# A nanobody at the strand glutamate of an alpha/beta hydrolase domain

A glutamate sat in the middle of this site, on a strand flanked by helices and surrounded by largely nonpolar side chains. It belonged to the target, an alpha/beta hydrolase fold-3 domain-containing protein from Paracoccaceae. All structures and outcomes described here were computed, and none was confirmed by experiment.

Target sequence: MRPSQGRRTKLHQFLGHDPVAQAIVGPKLLAGDSAGANLAASVSATRDDIIGQMLIYGSFGRDHTLPSYARHAFAPMLTLADMEFYGAMRFDGGMPARDVTAVPLDAEAFGDLPPTVLFSAEADPLASDSVEYAARLAEAGVPVELTEEPGMVHGYLRARHMSKGARASFARMIKALEGLAAQDGDQ

Starting nanobody sequence: EVQLQASGGGLVQAGGSLRLSCAASGRTSRLSTSAWFRQAPGKEREFVTAITRYAGSISYTDSVKGRFTISRDNAKNTVYLEMNSLKPEDTAVYYCATNWNAIYTQITHEGNFDYWGQGTQVTVSS

This is the structural model for those sequences.
């Protein structure tokens, strides 16, 4: 049963590098995976009408000394060398000094960000970015959940039909979106 | 301020079942993960299970997997623990706990939980 017709929550999802969006008025949810999670978090940082975000194995920071970058430097789907190469191409001349529209962890304050659900893949150099982003949200008193999916690699959502673990994770993502959407009606 | 009320404990024979409840009241809108811990006589309090608020991601300690099921009713701000195939080693005071922060599934330490219930006694006779 949908909430009141006078206040409808619309889902905006960013799948990989292909954001899906419509012109929307009223409260909004954002979701994205990989670079789409980076975009969703950046949009959430620049707007005041985002009521929830779901961010899947995203890139959020500039610190490649975090544990997962070393531990999974040679991961099957994404390596540290890949991340450094893409960073060099994206930020000609290096990472900008501060840019919340490209590096969500550069934000000065996290307290106005919406309730956030994060999923990370265990075998992924980006996994620690999710840990760091969750920590900053928690420190600021923002409701946040992080689920690290065991045995999964970067991009596992795109192969969910081929893996029981990936399908189970996707089911949790659907439930998380339902939970984020329901918070307007439950408050 | 948040208050947790645990209930449903009791005396049961081995192989039996119990259902524990943990009702949260007060400022519940920012609570995140709910968990059950237990403390047997003479032992340290140990993690049993947890469930996250939005995704419903669940973890169990190995000794209860397949026998215990955690669930949540968001409308009632209540978390349940269905305990089946109970063994004498399950005898303990069971505590519910919750926090403002995410549960990282690999982080099950009691220090990560901000609010605690009084506990409910479960006694399993042989």

Numbering runs sequentially along each chain, without an antibody scheme. Residues discussed here belong to the binder up to position 105 and to the target from 115 onward.

The glutamate was Glu145. In the starting model, the binder's CDR2 loop hydrogen-bonded to it through Thr52 and the backbone of residues 53 to 55, while Tyr54 lay against target Val117, Ala176, Gly179 and Leu180. Each mutant was compared with the parent sequence, meaning the best design up to that point.

## CDR1 and CDR2 around target Pro143 and Glu145

The first mutant combined Ser29Tyr, Ser32His, Ser57Asp and Ile103Ser and was predicted to bind much more weakly. Ser57 had hydrogen-bonded to target Thr147, while the other replaced residues had only grazed the target. The mutant could not be placed reliably, so the contacts offered no explanation, and the parent stayed.

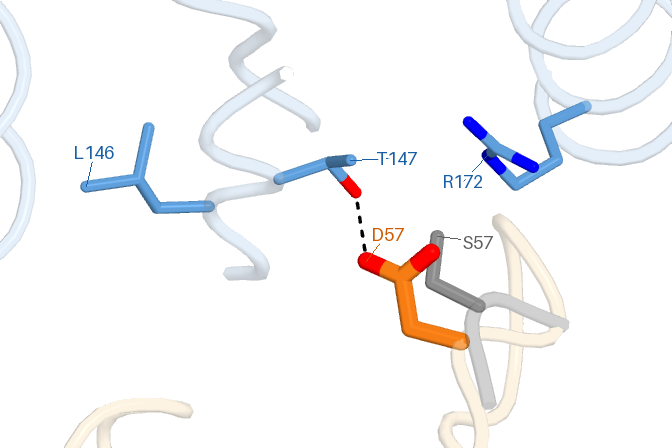
Ser57Asp near target Leu146, Thr147 and Arg172, with the old side chain gray, the new one orange and target residues blue. Only one of the repeated predictions is pictured each time, with dashes for its possible hydrogen bonds; the text goes by what most predictions agree on, which may be fewer bonds.

Arg30Gly with Ser32Val was predicted to bind much more tightly. Arg30 had touched target Pro143 and hydrogen-bonded to the Gly141 backbone, and glycine gave up nearly all of that. However, Val32 settled against Pro143 and Glu145, where serine had only brushed Val144, and binder Ala102 gained a backbone hydrogen bond with Leu146. A small nonpolar side chain plausibly suited the proline ring, though neither swap was tested alone. Both entered the parent sequence.

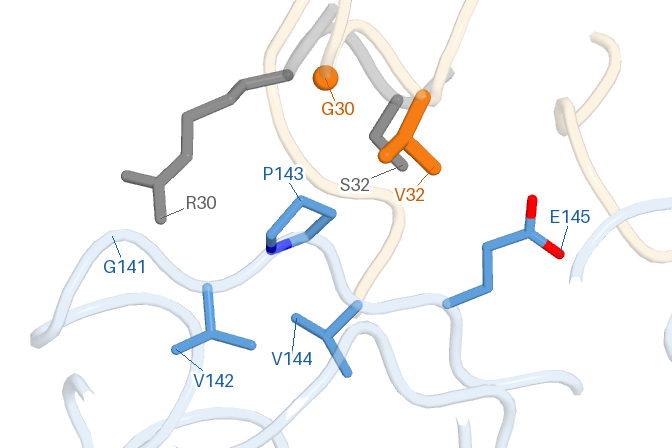
Ser32Val and Arg30Gly beside the target stretch from Gly141 to Glu145.

Ala55Thr was predicted to stabilize the complex. Threonine kept alanine's backbone hydrogen bond to target Glu145, added one from its side chain, and reached Phe119 and Arg172. Its hydroxyl and methyl group probably suited a spot where a carboxylate lay near an aromatic ring. Some neighbouring contacts lapsed, including the bond from binder Arg53 to Glu145, but the swap was carried forward.

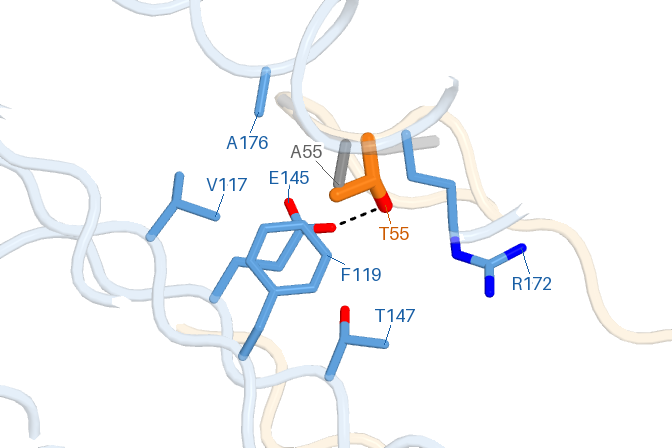
Ala55Thr among target Val117, Phe119, Glu145 and Arg172.

For Gly30Tyr, Tyr54Arg, Gly56Gln and Thr105Tyr together, the prediction was much weaker binding. No dependable pose emerged, and the parent was retained. Tyr54 had occupied a mostly nonpolar patch and hydrogen-bonded to target Gln183, so a charged replacement may have fitted poorly. The other swaps all added bulk at lightly contacting positions and could also have contributed.

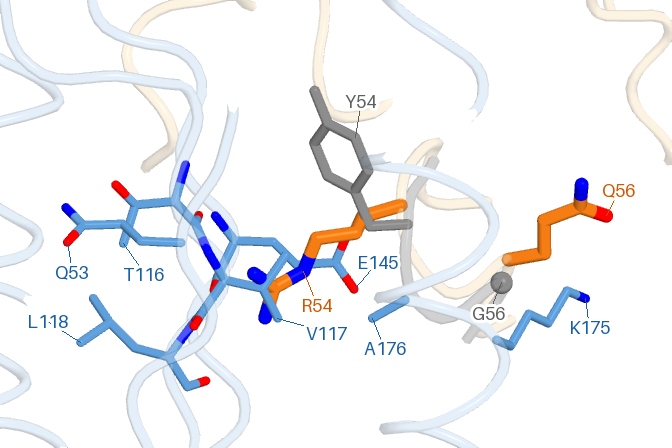
Tyr54Arg and Gly56Gln, overlaid on the parent's pose, near target Val117, Glu145, Lys175 and Ala176.

## CDR3 along the target strand

A mutant carrying Ala102Pro, Ile103Ser, Tyr104Ile and Thr105Ser was predicted to destabilize the complex greatly. In the parent, binder Trp100, Ala102 and Tyr104 had formed backbone hydrogen bonds with target Val144 and Leu146. Pro102 kept the Leu146 bond and touched Ala138, but the bonds to Val144 disappeared, as did the one from position 104. Both serines made only glancing contact. Weakened backbone pairing was a likely cause, and none of these swaps was kept.

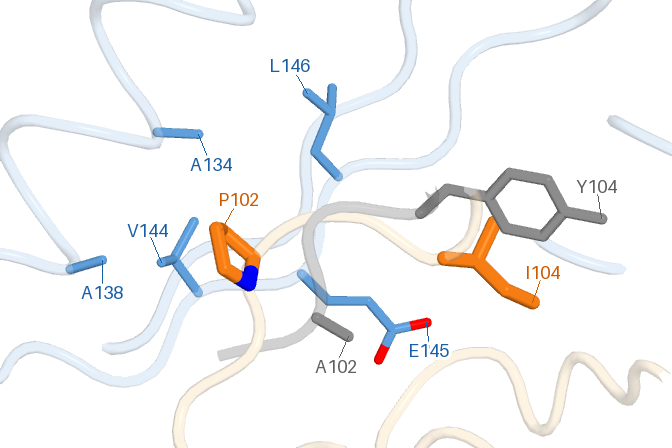
Ala102Pro and Tyr104Ile alongside target Ala138, Val144, Glu145 and Leu146.

## CDR2 between the target strand and helix

Gly30Glu, Tyr54Phe, Thr55Val and Gly56Pro jointly gave much weaker predicted binding. Glu30 and Pro56 gained contact with target Pro143 and Lys175, respectively. Phe54 and Val55, however, lacked the hydroxyls of their predecessors, and the side-chain hydrogen bonds to Gln183 and Glu145 vanished. Binder Thr52 also let go of Glu145. The added surface contact apparently did not repay these polar losses, and the parent stood.

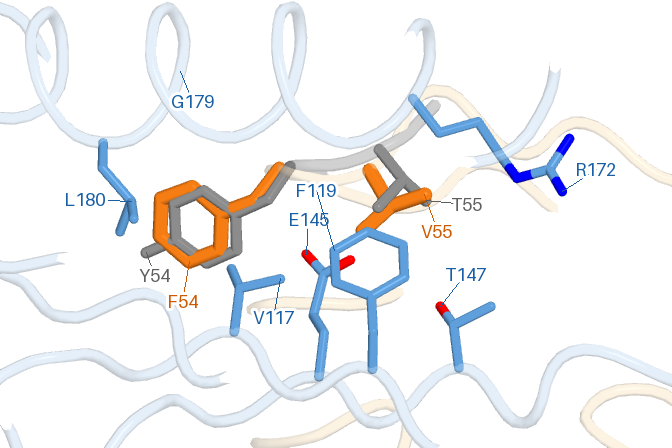
Tyr54Phe and Thr55Val near target Val117, Phe119, Glu145, Arg172 and Leu180.

The mutant with Ser29Arg, Thr52Arg, Ser57Asp and Tyr104Asp was predicted to bind more tightly. Arg52 traded threonine's hydrogen bond to target Glu145 for bonds to Thr147 and the Leu146 backbone, while still lying against the glutamate. Asp57 formed a salt bridge with Arg172, which serine had scarcely reached. Neither Arg29 nor Asp104 held a steady contact, and position 104 lost its backbone bond.

The new CDR2 interactions were the likeliest source of the gain, although no swap was isolated. Ser57Asp had also appeared in the first mutant, so its presence alone did not decide an outcome. All four swaps joined the parent sequence.

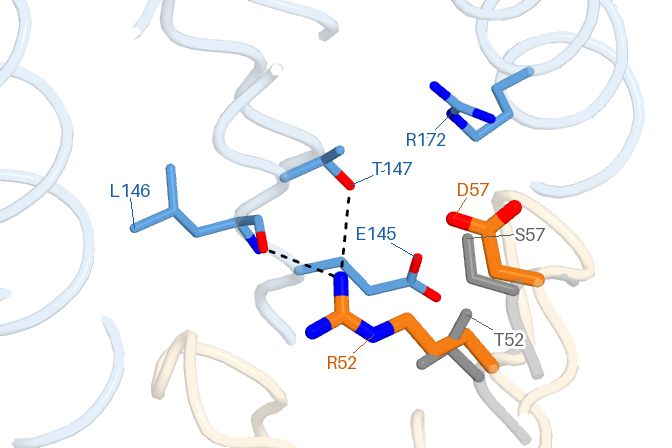
Thr52Arg and Ser57Asp facing target Glu145, Leu146, Thr147 and Arg172.

Combining Arg29Phe, Tyr54Phe, Asn101Lys and Ile103Ser was predicted to destabilize the complex substantially. Position 29 remained free of steady contacts, and Phe54 lost the hydrogen bonds to target Gln183 and Ala176. Lys101 left Ala138, while Ser103 abandoned the nonpolar surface of Ala134, Val144 and Leu146 that isoleucine had covered. A new salt bridge from binder Arg52 to Glu145 evidently did not compensate, and the mutant was dropped.

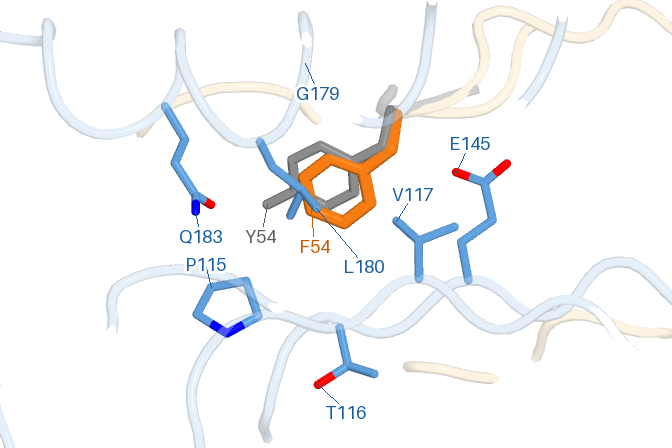
Tyr54Phe with target Pro115, Val117, Glu145, Leu180 and Gln183.

On its own, Tyr54Phe was predicted to bind more weakly. The ring kept most of its nonpolar neighbours and added target Pro143, but it no longer hydrogen-bonded to Gln183 or touched Ala176. Since only a hydroxyl had been removed, that group seemed to help hold the ring against the helix. Tyrosine remained in the parent.

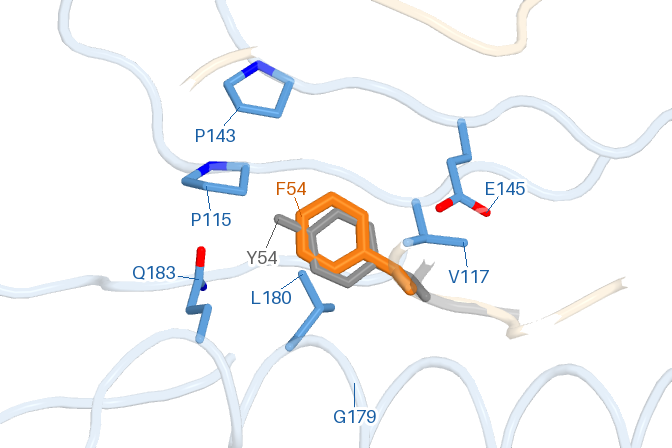
Tyr54Phe amid target Pro115, Val117, Pro143, Gly179, Leu180 and Gln183.

## Target Glu148 and the strand leading to it

Weaker binding was predicted for Thr105Arg. Threonine had rested against target Glu148, whereas arginine only skimmed it and formed no salt bridge despite the opposite charge. Binder Asn101 gained contact with Val144, and Tyr54 lost Pro115. A compact side chain may have fitted this edge more easily than a long, flexible one, and threonine stayed.

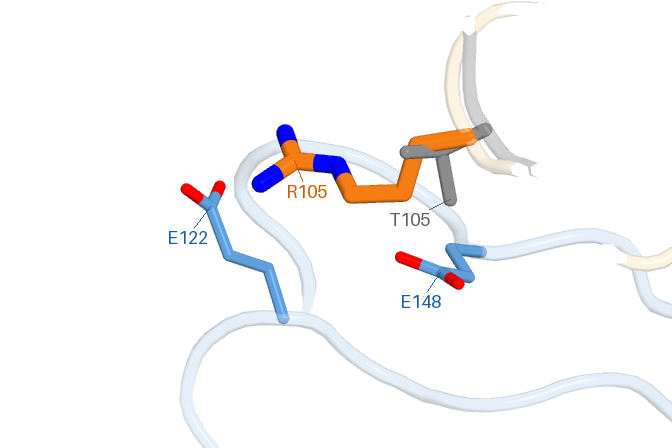
Thr105Arg near target Glu122 and Glu148.

Arg52Phe paired with Tyr54Leu was predicted to bind far more weakly. Phe52 still touched target Glu145 but could not supply arginine's hydrogen bonds to Leu146 and Thr147. Leu54 retained Val117 and Leu180 while losing Ala176, Gly179 and Gln183. CDR3 contacts also rearranged. Purely nonpolar side chains appeared insufficient for this pair of positions, and the parent was unchanged.

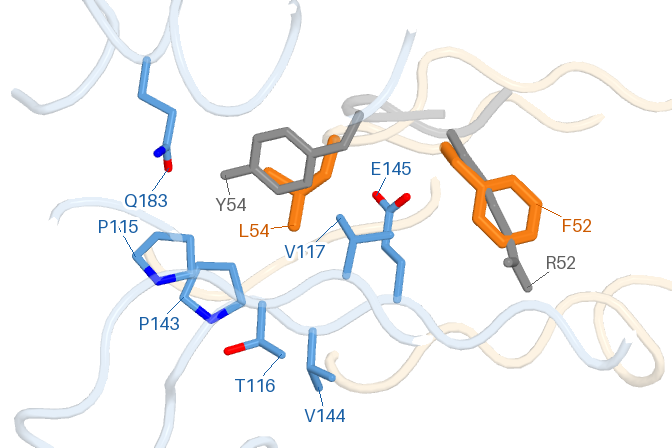
Tyr54Leu and Arg52Phe with target Val117, Pro143, Glu145 and Gln183.

Arg29Ser, Arg52Lys, Ile103Leu and Thr105Ile together were predicted to destabilize the complex markedly. Ser29 made only a faint contact, Leu103 exchanged target Leu146 for Ala138, and Ile105 stayed against Glu148. The clearest loss was at Lys52, which kept the positive charge but not the hydrogen bonds to Leu146 and Thr147. This suggested a role for the reach and shape of arginine's guanidinium group, without isolating it. The swaps were discarded.

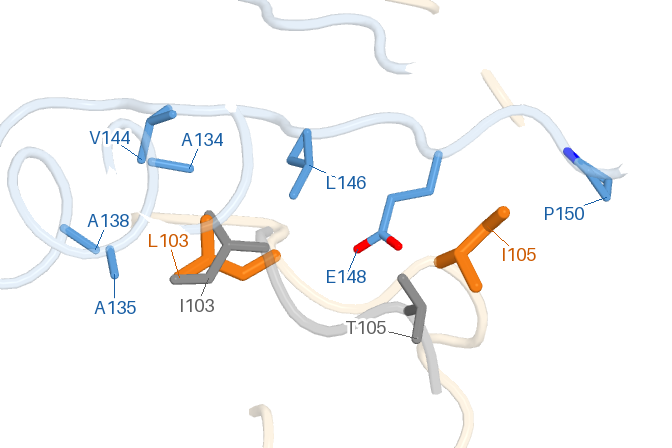
Ile103Leu and Thr105Ile near target Ala134, Ala138, Val144, Leu146 and Glu148.

With Ala102Pro and Thr105Arg, the nanobody was predicted to bind more weakly. This time Arg105 did form a salt bridge with target Glu148. Pro102 gained contact with Ala134 and Ala138 but lost the backbone bond to Val144. The pose shifted, bringing binder Arg29 to Gly141 and Pro143 while Arg52 lost its hydrogen bonds. The peripheral gains apparently counted for less than the central losses, so the parent was kept.

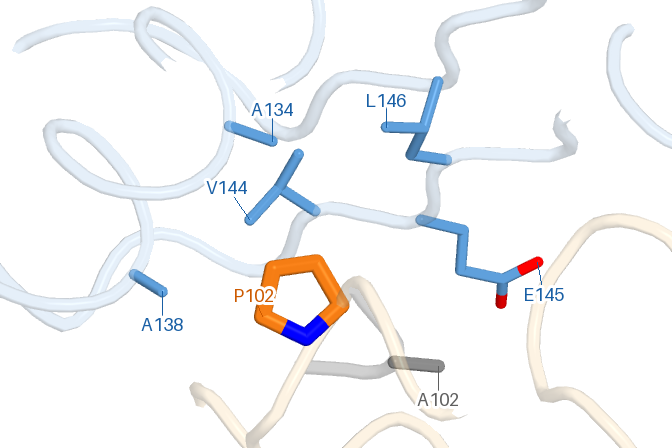
Ala102Pro beside target Ala134, Ala138, Val144 and Leu146.

## Binder backbone at target Val144 to Leu146

Tyr54Phe plus Ala102Ile produced much weaker predicted binding, a larger drop than Tyr54Phe alone. Phe54 made the same contacts as in the single mutant, while Ile102 lost alanine's backbone bonds to target Val144 and Leu146. Binder Trp100 also lost its bond to Val144, and Arg52 its bond to Thr147. The branched side chain probably kept CDR3 from lying close to the strand. Neither swap was adopted.

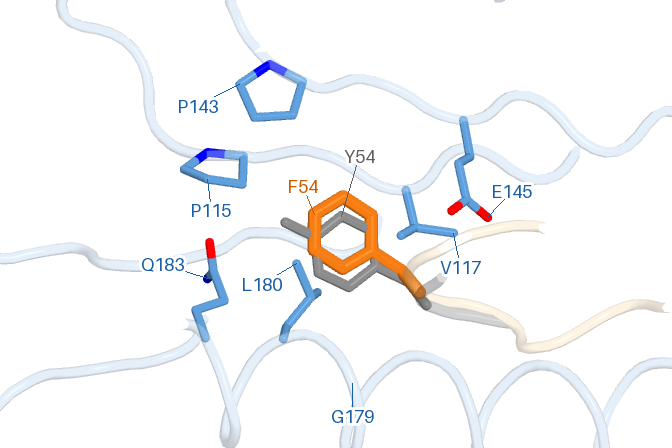
Tyr54Phe surrounded by target Pro115, Val117, Glu145, Leu180 and Gln183.

Ala102Pro alone was predicted to destabilize the complex. Proline touched target Ala134, Ala138 and Val144 and kept the Leu146 bond, but it has no backbone NH to donate, which likely explained its lost bond to Val144. The pose shifted too. Binder Asp104 gained a bond to Leu146, while Trp100, Arg52 and Tyr54 lost theirs to Val144, Thr147 and Gln183, respectively. Alanine was retained.

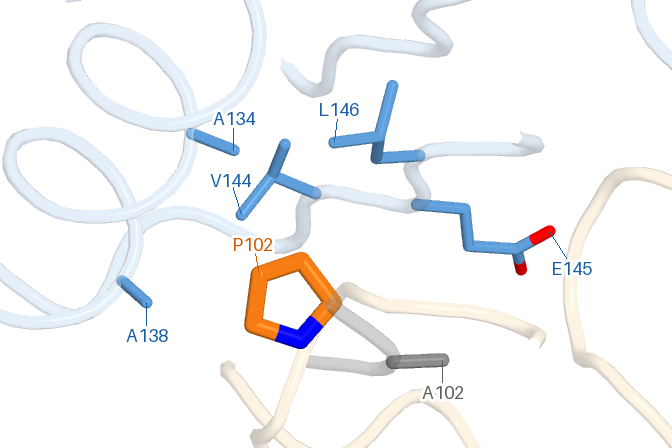
Ala102Pro next to target Ala134, Ala138, Val144, Glu145 and Leu146.

The combination of Arg53Ser, Tyr54Leu, Thr55Asp and Asn101Met was predicted to bind much more weakly. Residues 53 to 55 had all hydrogen-bonded to target Glu145, and Asn101 had touched Ala138. Asp55 might have repelled the glutamate, but without a trustworthy pose the cause remained unresolved. The parent stood.

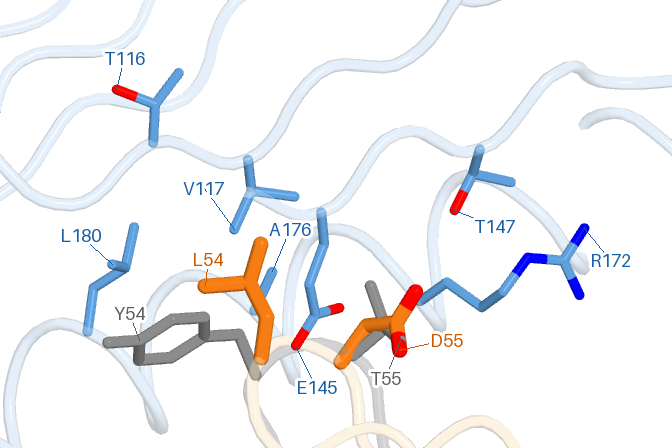
Tyr54Leu and Thr55Asp, overlaid on the parent's pose, near target Val117, Glu145, Arg172 and Leu180.

## The whole interface

The best design carried Ser29Arg, Arg30Gly, Ser32Val, Thr52Arg, Ala55Thr, Ser57Asp and Tyr104Asp. It was predicted to bind much more tightly than the starting nanobody, with a confidently modelled interface.

Final sequence: EVQLQASGGGLVQAGGSLRLSCAASGRTRGLVTSAWFRQAPGKEREFVTAIRRYTGDISYTDSVKGRFTISRDNAKNTVYLEMNSLKPEDTAVYYCATNWNAIDTQITHEGNFDYWGQGTQVTVSS

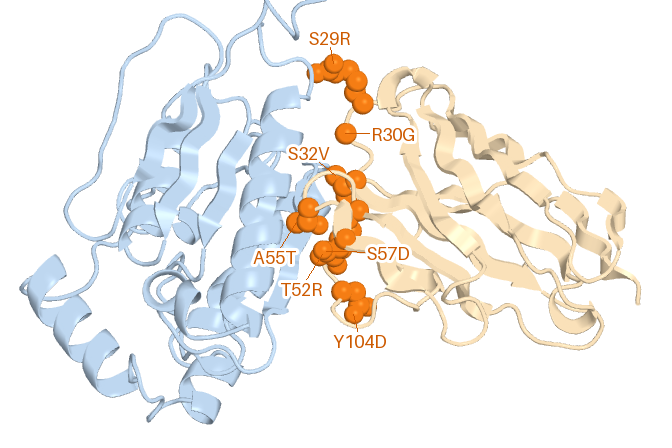
The final complex, with the target pale blue, the binder pale orange and side chains that differ from the start as orange spheres.

The predictions favored a binder that surrounded target Glu145 with CDR2 hydrogen bonds and paired its CDR3 backbone with Val144 and Leu146. Single swaps gave the firmest preferences: tyrosine at 54 for the nonpolar patch and Gln183, threonine at 55 for Glu145, alanine at 102 against the strand, and threonine over arginine at 105.

Combined swaps gave more tentative support to valine at 32 against target Pro143, alongside glycine at 30. They also pointed to arginine at 52 for Leu146 and Thr147, aspartate at 57 opposite Arg172, and isoleucine at 103 over Ala134, Val144 and Leu146.

The predictions disfavored removing the hydroxyl of binder Tyr54, placing proline or a bulky branched residue at 102, and accepting extra peripheral contacts at the cost of hydrogen bonds along the central strand.